User: The target is a cupin domain-containing protein from Bacillales: MNLERLEQAFGSLVSPTPAQLRHALVSLSPCMEQLGPYIPEPLNLPYGRKVLFSTPHVEVVLIHLPTEQESIPHNHGDSFGWELVVSGTLTNMIYVQTNNENEVLRAQTTHVSTGEYYFVEPGEIHAIRNNGQSPVVSINVYSPPLRNCRQYCPFEPTT

The starting design is an 87-residue minibinder: SEAERRREFRRLHKEAVKKLVAVVNNNVGSPRFKRARRRLIRALRRVAKKFPDRADDYRRVIKQVEAYNGKDRREQARALQDALDEI

Here is the predicted structure of the unmutated complex.
């Protein structure tokens, strides 16, 4: 995986549709074994995160989620995207907001295996977790590039 | 399409799950609790009707909602949340 391949896949996209963005992401499949040197280690987060490529219209991010690690529930602002699992099995937890703007309730859990991907709806709130025995690596693509992402707190019943 | 059907399922399921908040945040026996429980059960039945392949799961969760008594509010709320999450 090098800059030339990323430029070929994403560089000409202008306000791409979900299908166009997906096709560009899938075109990287022959290069997935080349990701090893780029896999980010966690530093200040429970997971590693590295922007591989960015234009005014798309952002490509590599994620490394070690075993038993979990993200905070968050959205992706107004962006949509695709998350392709390259290694491991990702647990995807979808949330709904309560009447409090910062509070979310877990509503649905899905599992995304190696070679599978899922669509990120604009405004969707989710968290990711690794319940497996090996690291999760994913390539995530968004359009437009991520801005104004929010984090949320899990719902707790009142006492 | 199947993608549209999946998106509609997620939308309706999330709207139903949201109604759990009012059930677990009100005292059992109060008028607000009774209304919240009815609203949650009605919402779960609506999703089950539109998605009959999941109807048994919704019926199971409805029975758990009917059995909710608030004696261990956090534990029972988590159990309901987990049961909904499994659908």
């Amino acid at each position: 995986m090098n800059l030339e391949r990323l430029e070929q896949a994403f560089g000409s996209l202008v306000s791409p549709t979900p299908a166009q963005l997906r096709h560009a992401l899938v075109s990287l499949s022959p290069c997935m074994e080349q990701l090893g040197p780029y896999i980010p280690e966690p530093l200040n987060l429970p997971y590693g995160r590295k922007v591989l490529f960015s234009t005014p219209h798309v952002e490509v991010v590599l994620i490394h989620l070690p075993t038993e690690q979990e993200s905070i529930p968050h959205n992706h602002g107004d962006s949509f995207g695709w998350e392709l699992v390259v290694s491991g099995t990702l647990t995807n937890m979808i949330y709904v907001q309560t009447n409090n703007e910062n509070e979310v309730l877990r509503a649905q859990t899905t599992h995304v295996s190696t070679g599978e991907y899922y669509f990120v709806e604009p405004g969707e709130i989710h968290a990711i977790r690794n319940n497996g025995q090996s690291p999760v690596v994913s390539i995530n693509v968004y359009s437009p590039p991520l801005r104004n992402c929010r984090q949320y707190c899990p719902f707790e019943p009142t006492t | 399409s199947e993608a549209e059907r999946r998106r509609e399922f997620r939308r309706l399921h999330k709207e139903a799950v949201k109604k759990l908040v009012a059930v677990v945040n009100n005292n059992v026996g109060s008028p607000r609790f009774k209304r919240a429980r009815r609203r949650l059960i009605r919402a779960l039945r609506r999703v089950a009707k539109k998605f009959p392949d999941r109807a048994d799961d919704y019926r199971r969760v409805i029975k758990q909602v009917e059995a909710y008594n608030g004696k261990d509010r956090r534990e029972q709320a988590r159990a309901l949340q987990d049961a909904l999450d499994e659908i």

Where do they meet?

Advisor: Binder helices 1 and 4 lie against target strands carrying Ile94, Val96 and Leu105 through Thr109, and against loop residues including Thr98, Phe155, Pro157 and Thr158. Here, every residue numbered above 87 is the target's, and the rest are the binder's. None of these binders has been made or assayed; structures and outcomes alike are predictions.

User: Binder Arg73 rests on Pro157 and hydrogen-bonds to the Thr158 backbone. What does Arg73Leu do?

Advisor: It comes out behind in the prediction, so the starting design remains the reference, the best so far. Leucine touches Thr159, and Arg78 gains a salt bridge with Glu156, but Arg10 leaves Ile94. Both position 73 and Asn25 lose hydrogen bonds to the Thr158 backbone, which may explain the cost.

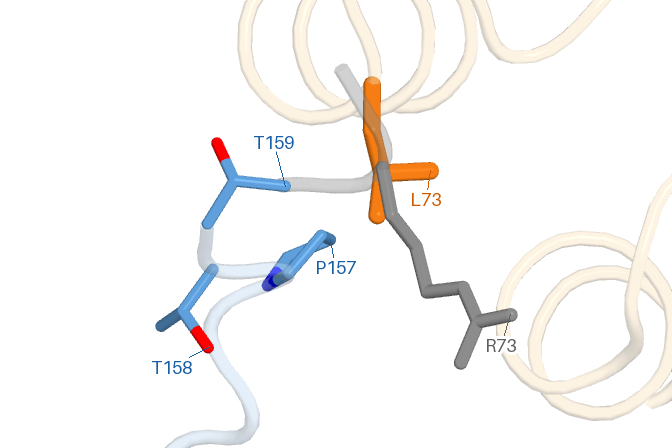
Arg73Leu beside target Pro157, Thr158 and Thr159, with the old side chain gray, the new one orange and target residues blue. In every panel, a dashed line is a polar contact in that particular model; a bond that most other predictions lack is treated as absent in the text.

User: And Arg73Ser, at the same loop contact?

Advisor: This mutant is a far poorer predicted binder, with no reliable placement on the target. Serine is probably too short to reach the loop.

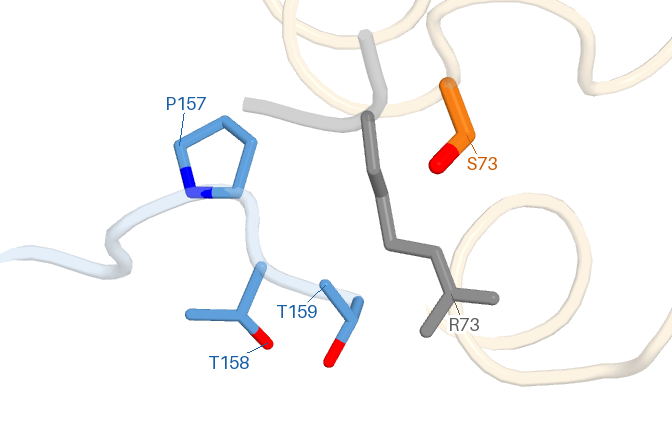
Arg73Ser near target Pro157, Thr158 and Thr159.

User: Lys18, on helix 1, lies against Val96. How does Lys18Asp fare?

Advisor: It is predicted to be very damaging, and the complex becomes uncertain. Aspartate may bring a charge too close to the nonpolar valine.

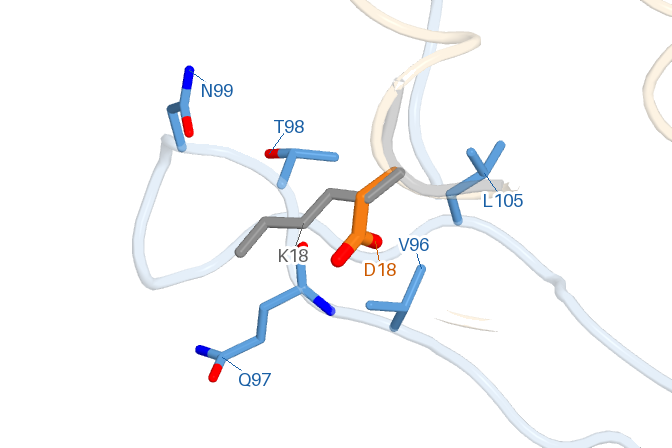
Lys18Asp, overlaid on the reference pose, near target Val96, Gln97 and Thr98.

User: Gln81, on helix 4, contacts Leu105 and Arg106. What about Gln81Leu?

Advisor: The replacement is predicted to diminish binding sharply. No dependable arrangement emerges, so contacts cannot explain why.

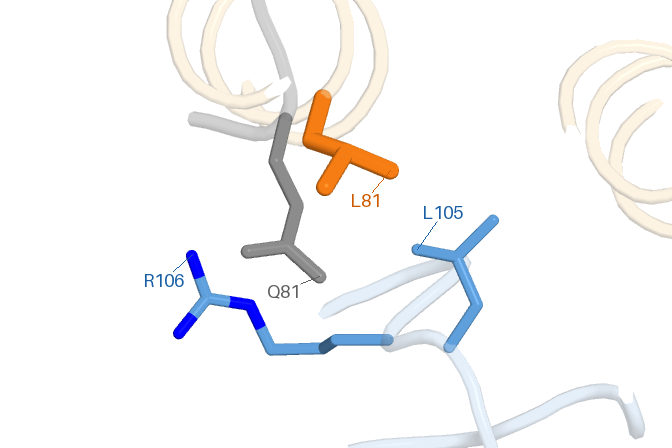
Gln81Leu beside target Leu105 and Arg106.

User: Leu84 only grazes Ala107. What happens with Leu84Lys?

Advisor: It falls far behind in the prediction, without a settled binding mode. Leucine may support the binder's own helix packing, where a charge would be costly.

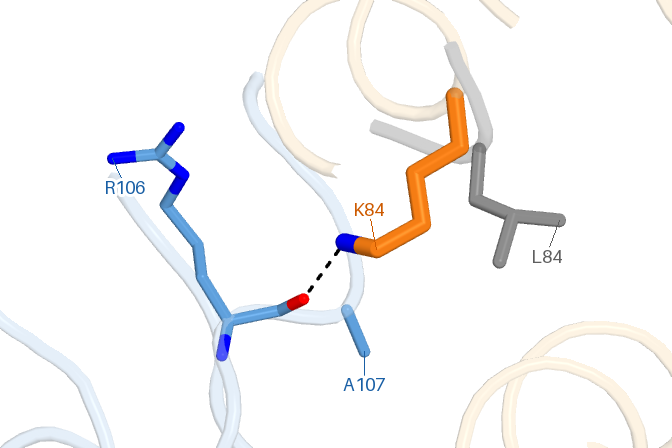
Leu84Lys near target Arg106 and Ala107.

User: Lys14 leans on Val96. What does Lys14Ile give?

Advisor: A poorer predicted binder. Isoleucine keeps the Val96 contact and Arg78 pairs with Glu156, but Asn25 loses a hydrogen bond to Thr158 and Gln81 leaves Arg106. The added hydrophobicity apparently reaches no new partner to offset those losses.

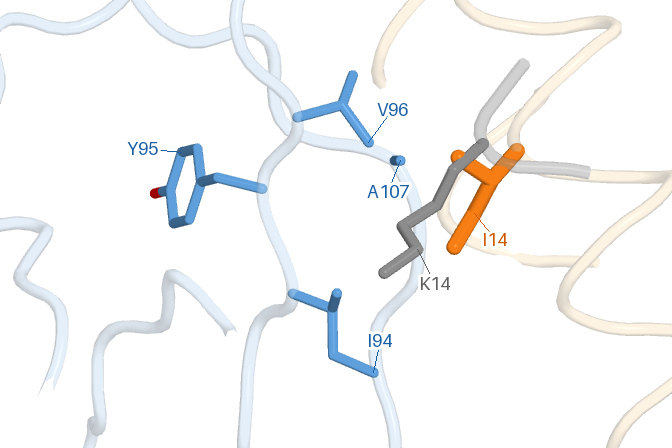
Lys14Ile near target Ile94, Val96 and Ala107.

User: What if Gln81Tyr replaces the glutamine against Leu105 and Arg106?

Advisor: That is predicted to be very harmful. The binder has no convincing position, perhaps because the ring is too bulky for this spot.

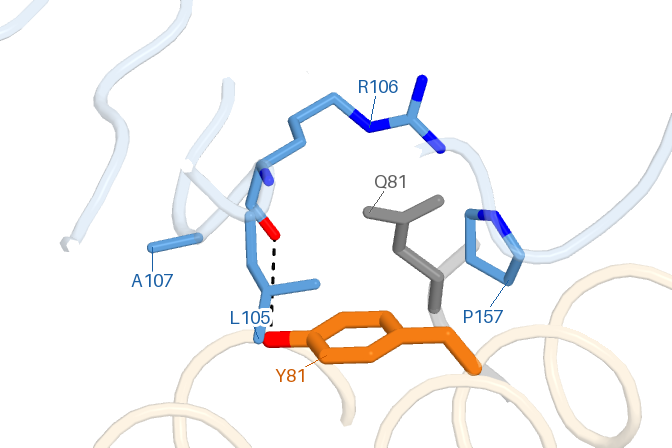
Gln81Tyr among target Leu105, Arg106, Ala107 and Pro157.

User: Asn25 touches Phe155 and hydrogen-bonds to Thr158's side chain and backbone. How about Asn25Phe?

Advisor: Predicted binding drops steeply, and the binder's placement is unresolved. Phenylalanine cannot make those hydrogen bonds and may also crowd the loop.

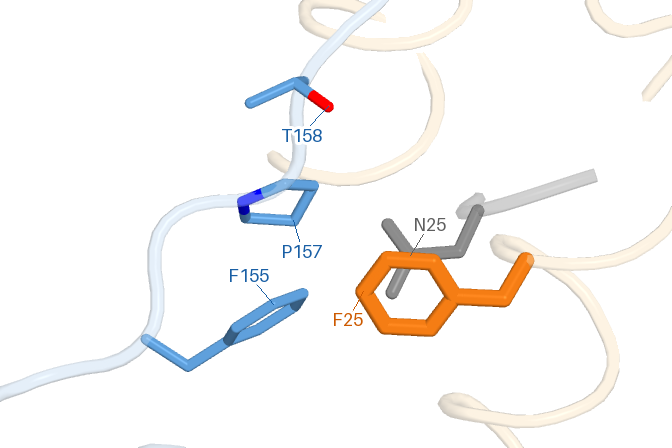
Asn25Phe beside target Phe155, Pro157 and Thr158.

User: Phe9 makes only glancing contact with Gln108. What follows from Phe9Ala?

Advisor: It is predicted to be severely damaging, leaving no trustworthy complex. With so little target contact, the ring plausibly matters for the binder's own fold.

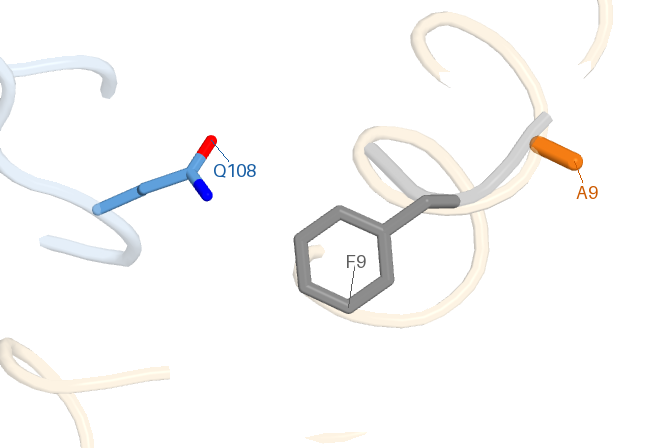
Phe9Ala, overlaid on the reference pose, near target Gln108.

User: How does Gln81Ile do, at the contact with Leu105 and Arg106?

Advisor: It comes out far ahead in the prediction and becomes the reference. Isoleucine contacts both Leu105 and Phe155, linking strand and loop. Arg74 reaches Thr159 and Arg78 pairs with Glu156, while Val21 and Asn25 leave Phe155 and Asn25 loses its bond to the Thr158 backbone. Given the leucine and tyrosine results, isoleucine's shape, branched near the backbone, probably matters beyond hydrophobicity alone.

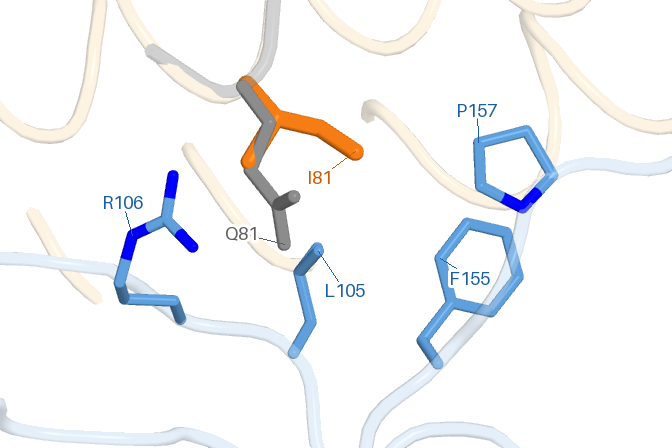
Gln81Ile among target Leu105, Arg106, Phe155 and Pro157.

User: With Ile81 carried forward, Val21 touches Thr98. What does Val21Ile change?

Advisor: It is predicted to be tolerated, without benefit, so valine stays. Isoleucine keeps Thr98 and adds Leu105, suggesting spare room that is not valuable to fill.

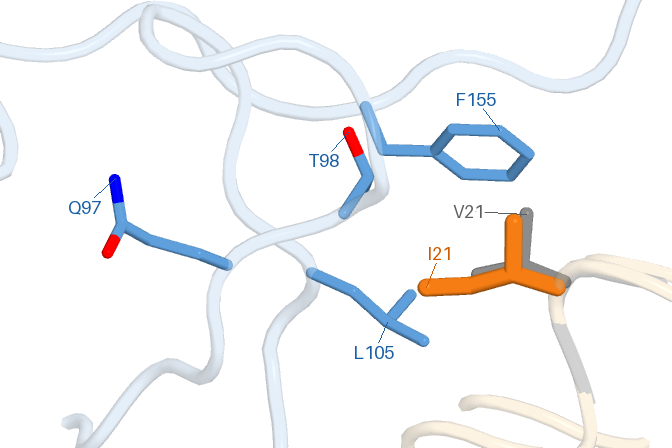
Val21Ile near target Thr98, Leu105 and Phe155.

User: Lys18 still sits against Val96. What about Lys18Gln?

Advisor: Predicted binding is about level, and the reference stands. Glutamine trades the Val96 contact for a hydrogen bond to the Gln97 backbone. Positive charge therefore seems dispensable, and aspartate's problem is more likely its negative charge or shortness.

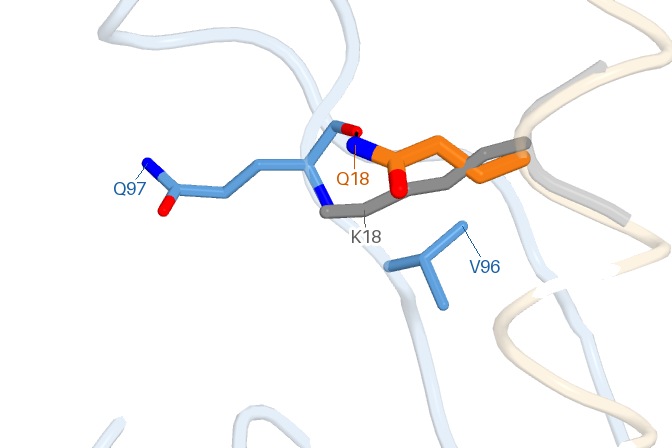
Lys18Gln beside target Val96 and Gln97.

User: In this reference, Arg73 just brushes Thr158 and Thr159. How does Arg73Tyr compare?

Advisor: It is a poorer predicted binder, although both tyrosine and Ile81 gain contact with Pro157. The contacts do not explain the loss, but leucine, serine and tyrosine all trailing suggests that arginine's length or charge suits this loop.

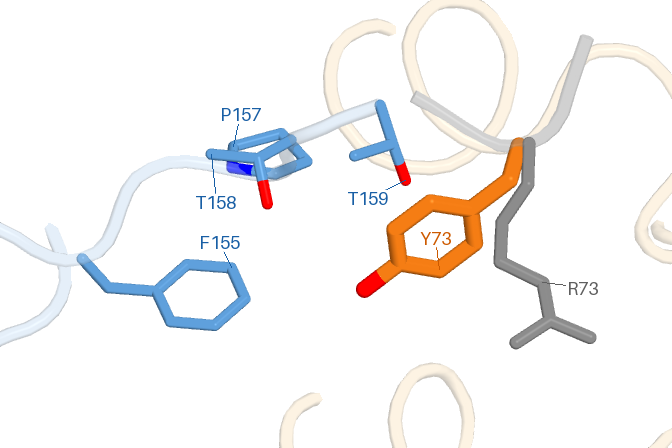
Arg73Tyr near target Phe155, Pro157, Thr158 and Thr159.

User: Arg7 has marginal contact with Glu121. What does Arg7Ile do?

Advisor: It is predicted to be harmless, with no gain, and is not kept. Isoleucine is similarly peripheral, and Arg74 leaves Thr159. Arg10 forms a salt bridge with Glu121, possibly compensating.

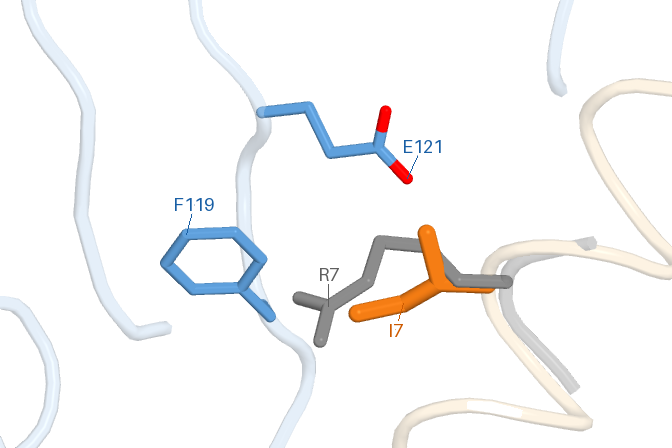
Arg7Ile near target Phe119 and Glu121.

User: Val24, on helix 1, rests against Phe155. How does Val24Met fare?

Advisor: It comes out about even in the prediction, so valine remains. Methionine keeps the Phe155 contact, while Ile81 gains Pro157 and Arg74 loses Thr159. Either nonpolar side chain seems able to meet the ring.

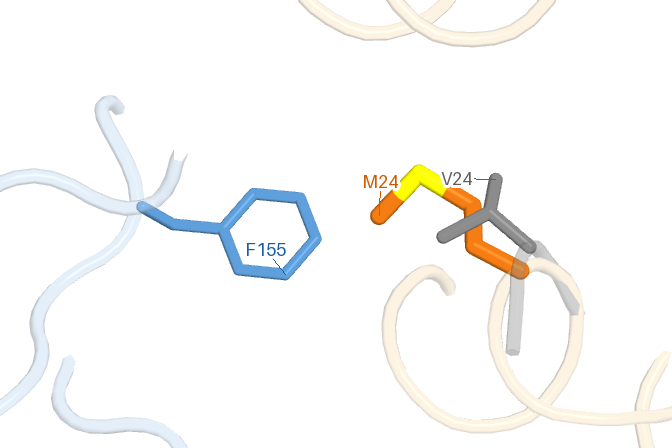
Val24Met beside target Phe155.

User: And Arg7Asn, where the arginine skims Glu121?

Advisor: This one is predicted to diminish binding. Asparagine finds no lasting partner, Arg10 loses a hydrogen bond to Gln108, and Arg74 again leaves Thr159. No compensating salt bridge appears, which may distinguish it from isoleucine.

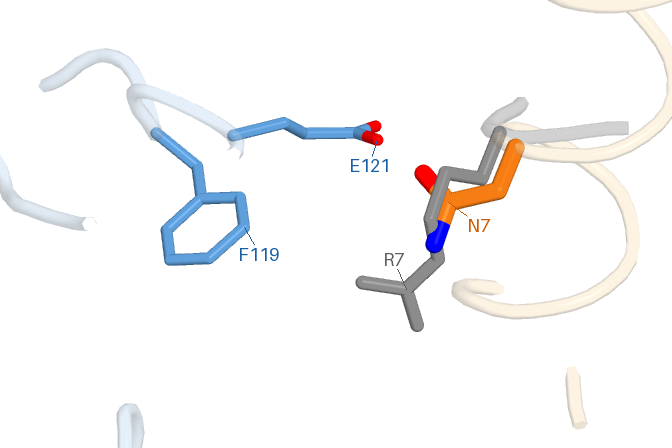
Arg7Asn near target Phe119 and Glu121.

User: Lys14 still leans on Val96. What does Lys14Leu give?

Advisor: A better predicted binder, which becomes the reference. Leucine touches Ile94, Val96 and Ala107, and Arg10 gains a hydrogen bond to Tyr118, though Arg74 leaves Thr159. Branching farther from the backbone probably lets leucine cover this nonpolar patch more fully than isoleucine, although the isoleucine mutant also differs in having Gln81.

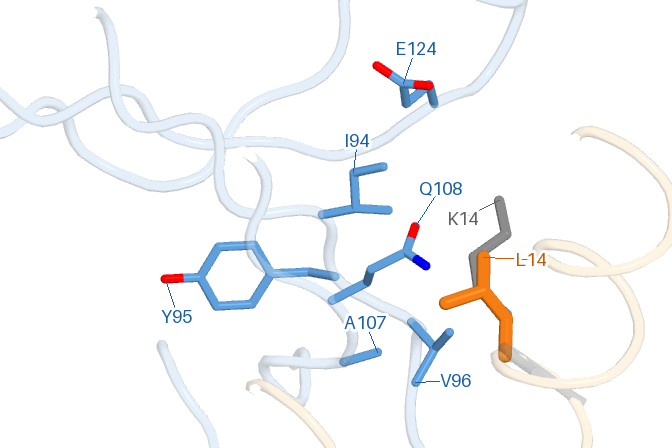
Lys14Leu near target Ile94, Val96 and Ala107.

User: Which design is best overall?

Advisor: The one carrying Gln81Ile and Lys14Leu, a far better predicted binder than the start, with a confidently modelled interface: SEAERRREFRRLHLEAVKKLVAVVNNNVGSPRFKRARRRLIRALRRVAKKFPDRADDYRRVIKQVEAYNGKDRREQARALIDALDEI

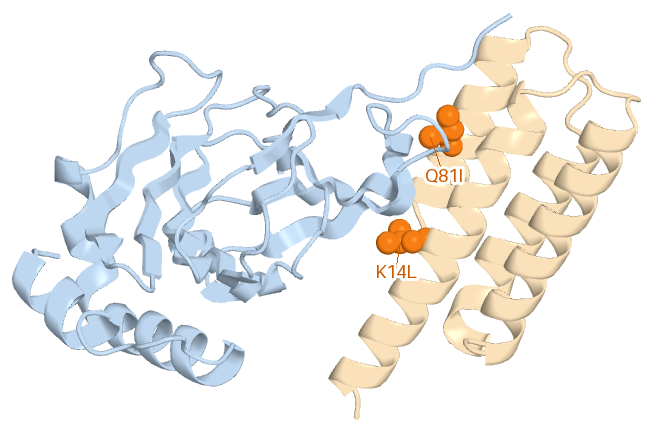
The final complex, with the target pale blue, the binder pale orange, and binder Leu14 and Ile81 as orange spheres.

User: What does this target want from a binder?

Advisor: The predictions favor nonpolar side chains of particular shapes on two patches: leucine at binder position 14 against target Ile94, Val96 and Ala107, and isoleucine at 81 between Leu105 and Phe155. Val17, Val21 and Val24 extend that surface, with isoleucine tolerated at 21 and methionine at 24.

Polar contacts surround it. Asp82 and Asp85 pair with Arg106, Asp85 also hydrogen-bonds to Gln108 and Thr109, and His13 bonds to the Ala107 backbone. Arg10 engages Tyr118 and Glu124, and Arg78 pairs with Glu156. No mutant alters these binder residues, so their importance is inferred from contacts alone.

The predictions also favor keeping Arg73, Asn25 and the possibly structural Phe9 and Leu84, with lysine or glutamine at 18. They argue against aspartate at 18, asparagine at 7, alanine at 9, lysine at 84, and the aromatic replacements at 25, 73 and 81. Nor do they treat leucine and isoleucine as interchangeable: isoleucine at 14 comes out behind, and leucine at 81 far behind.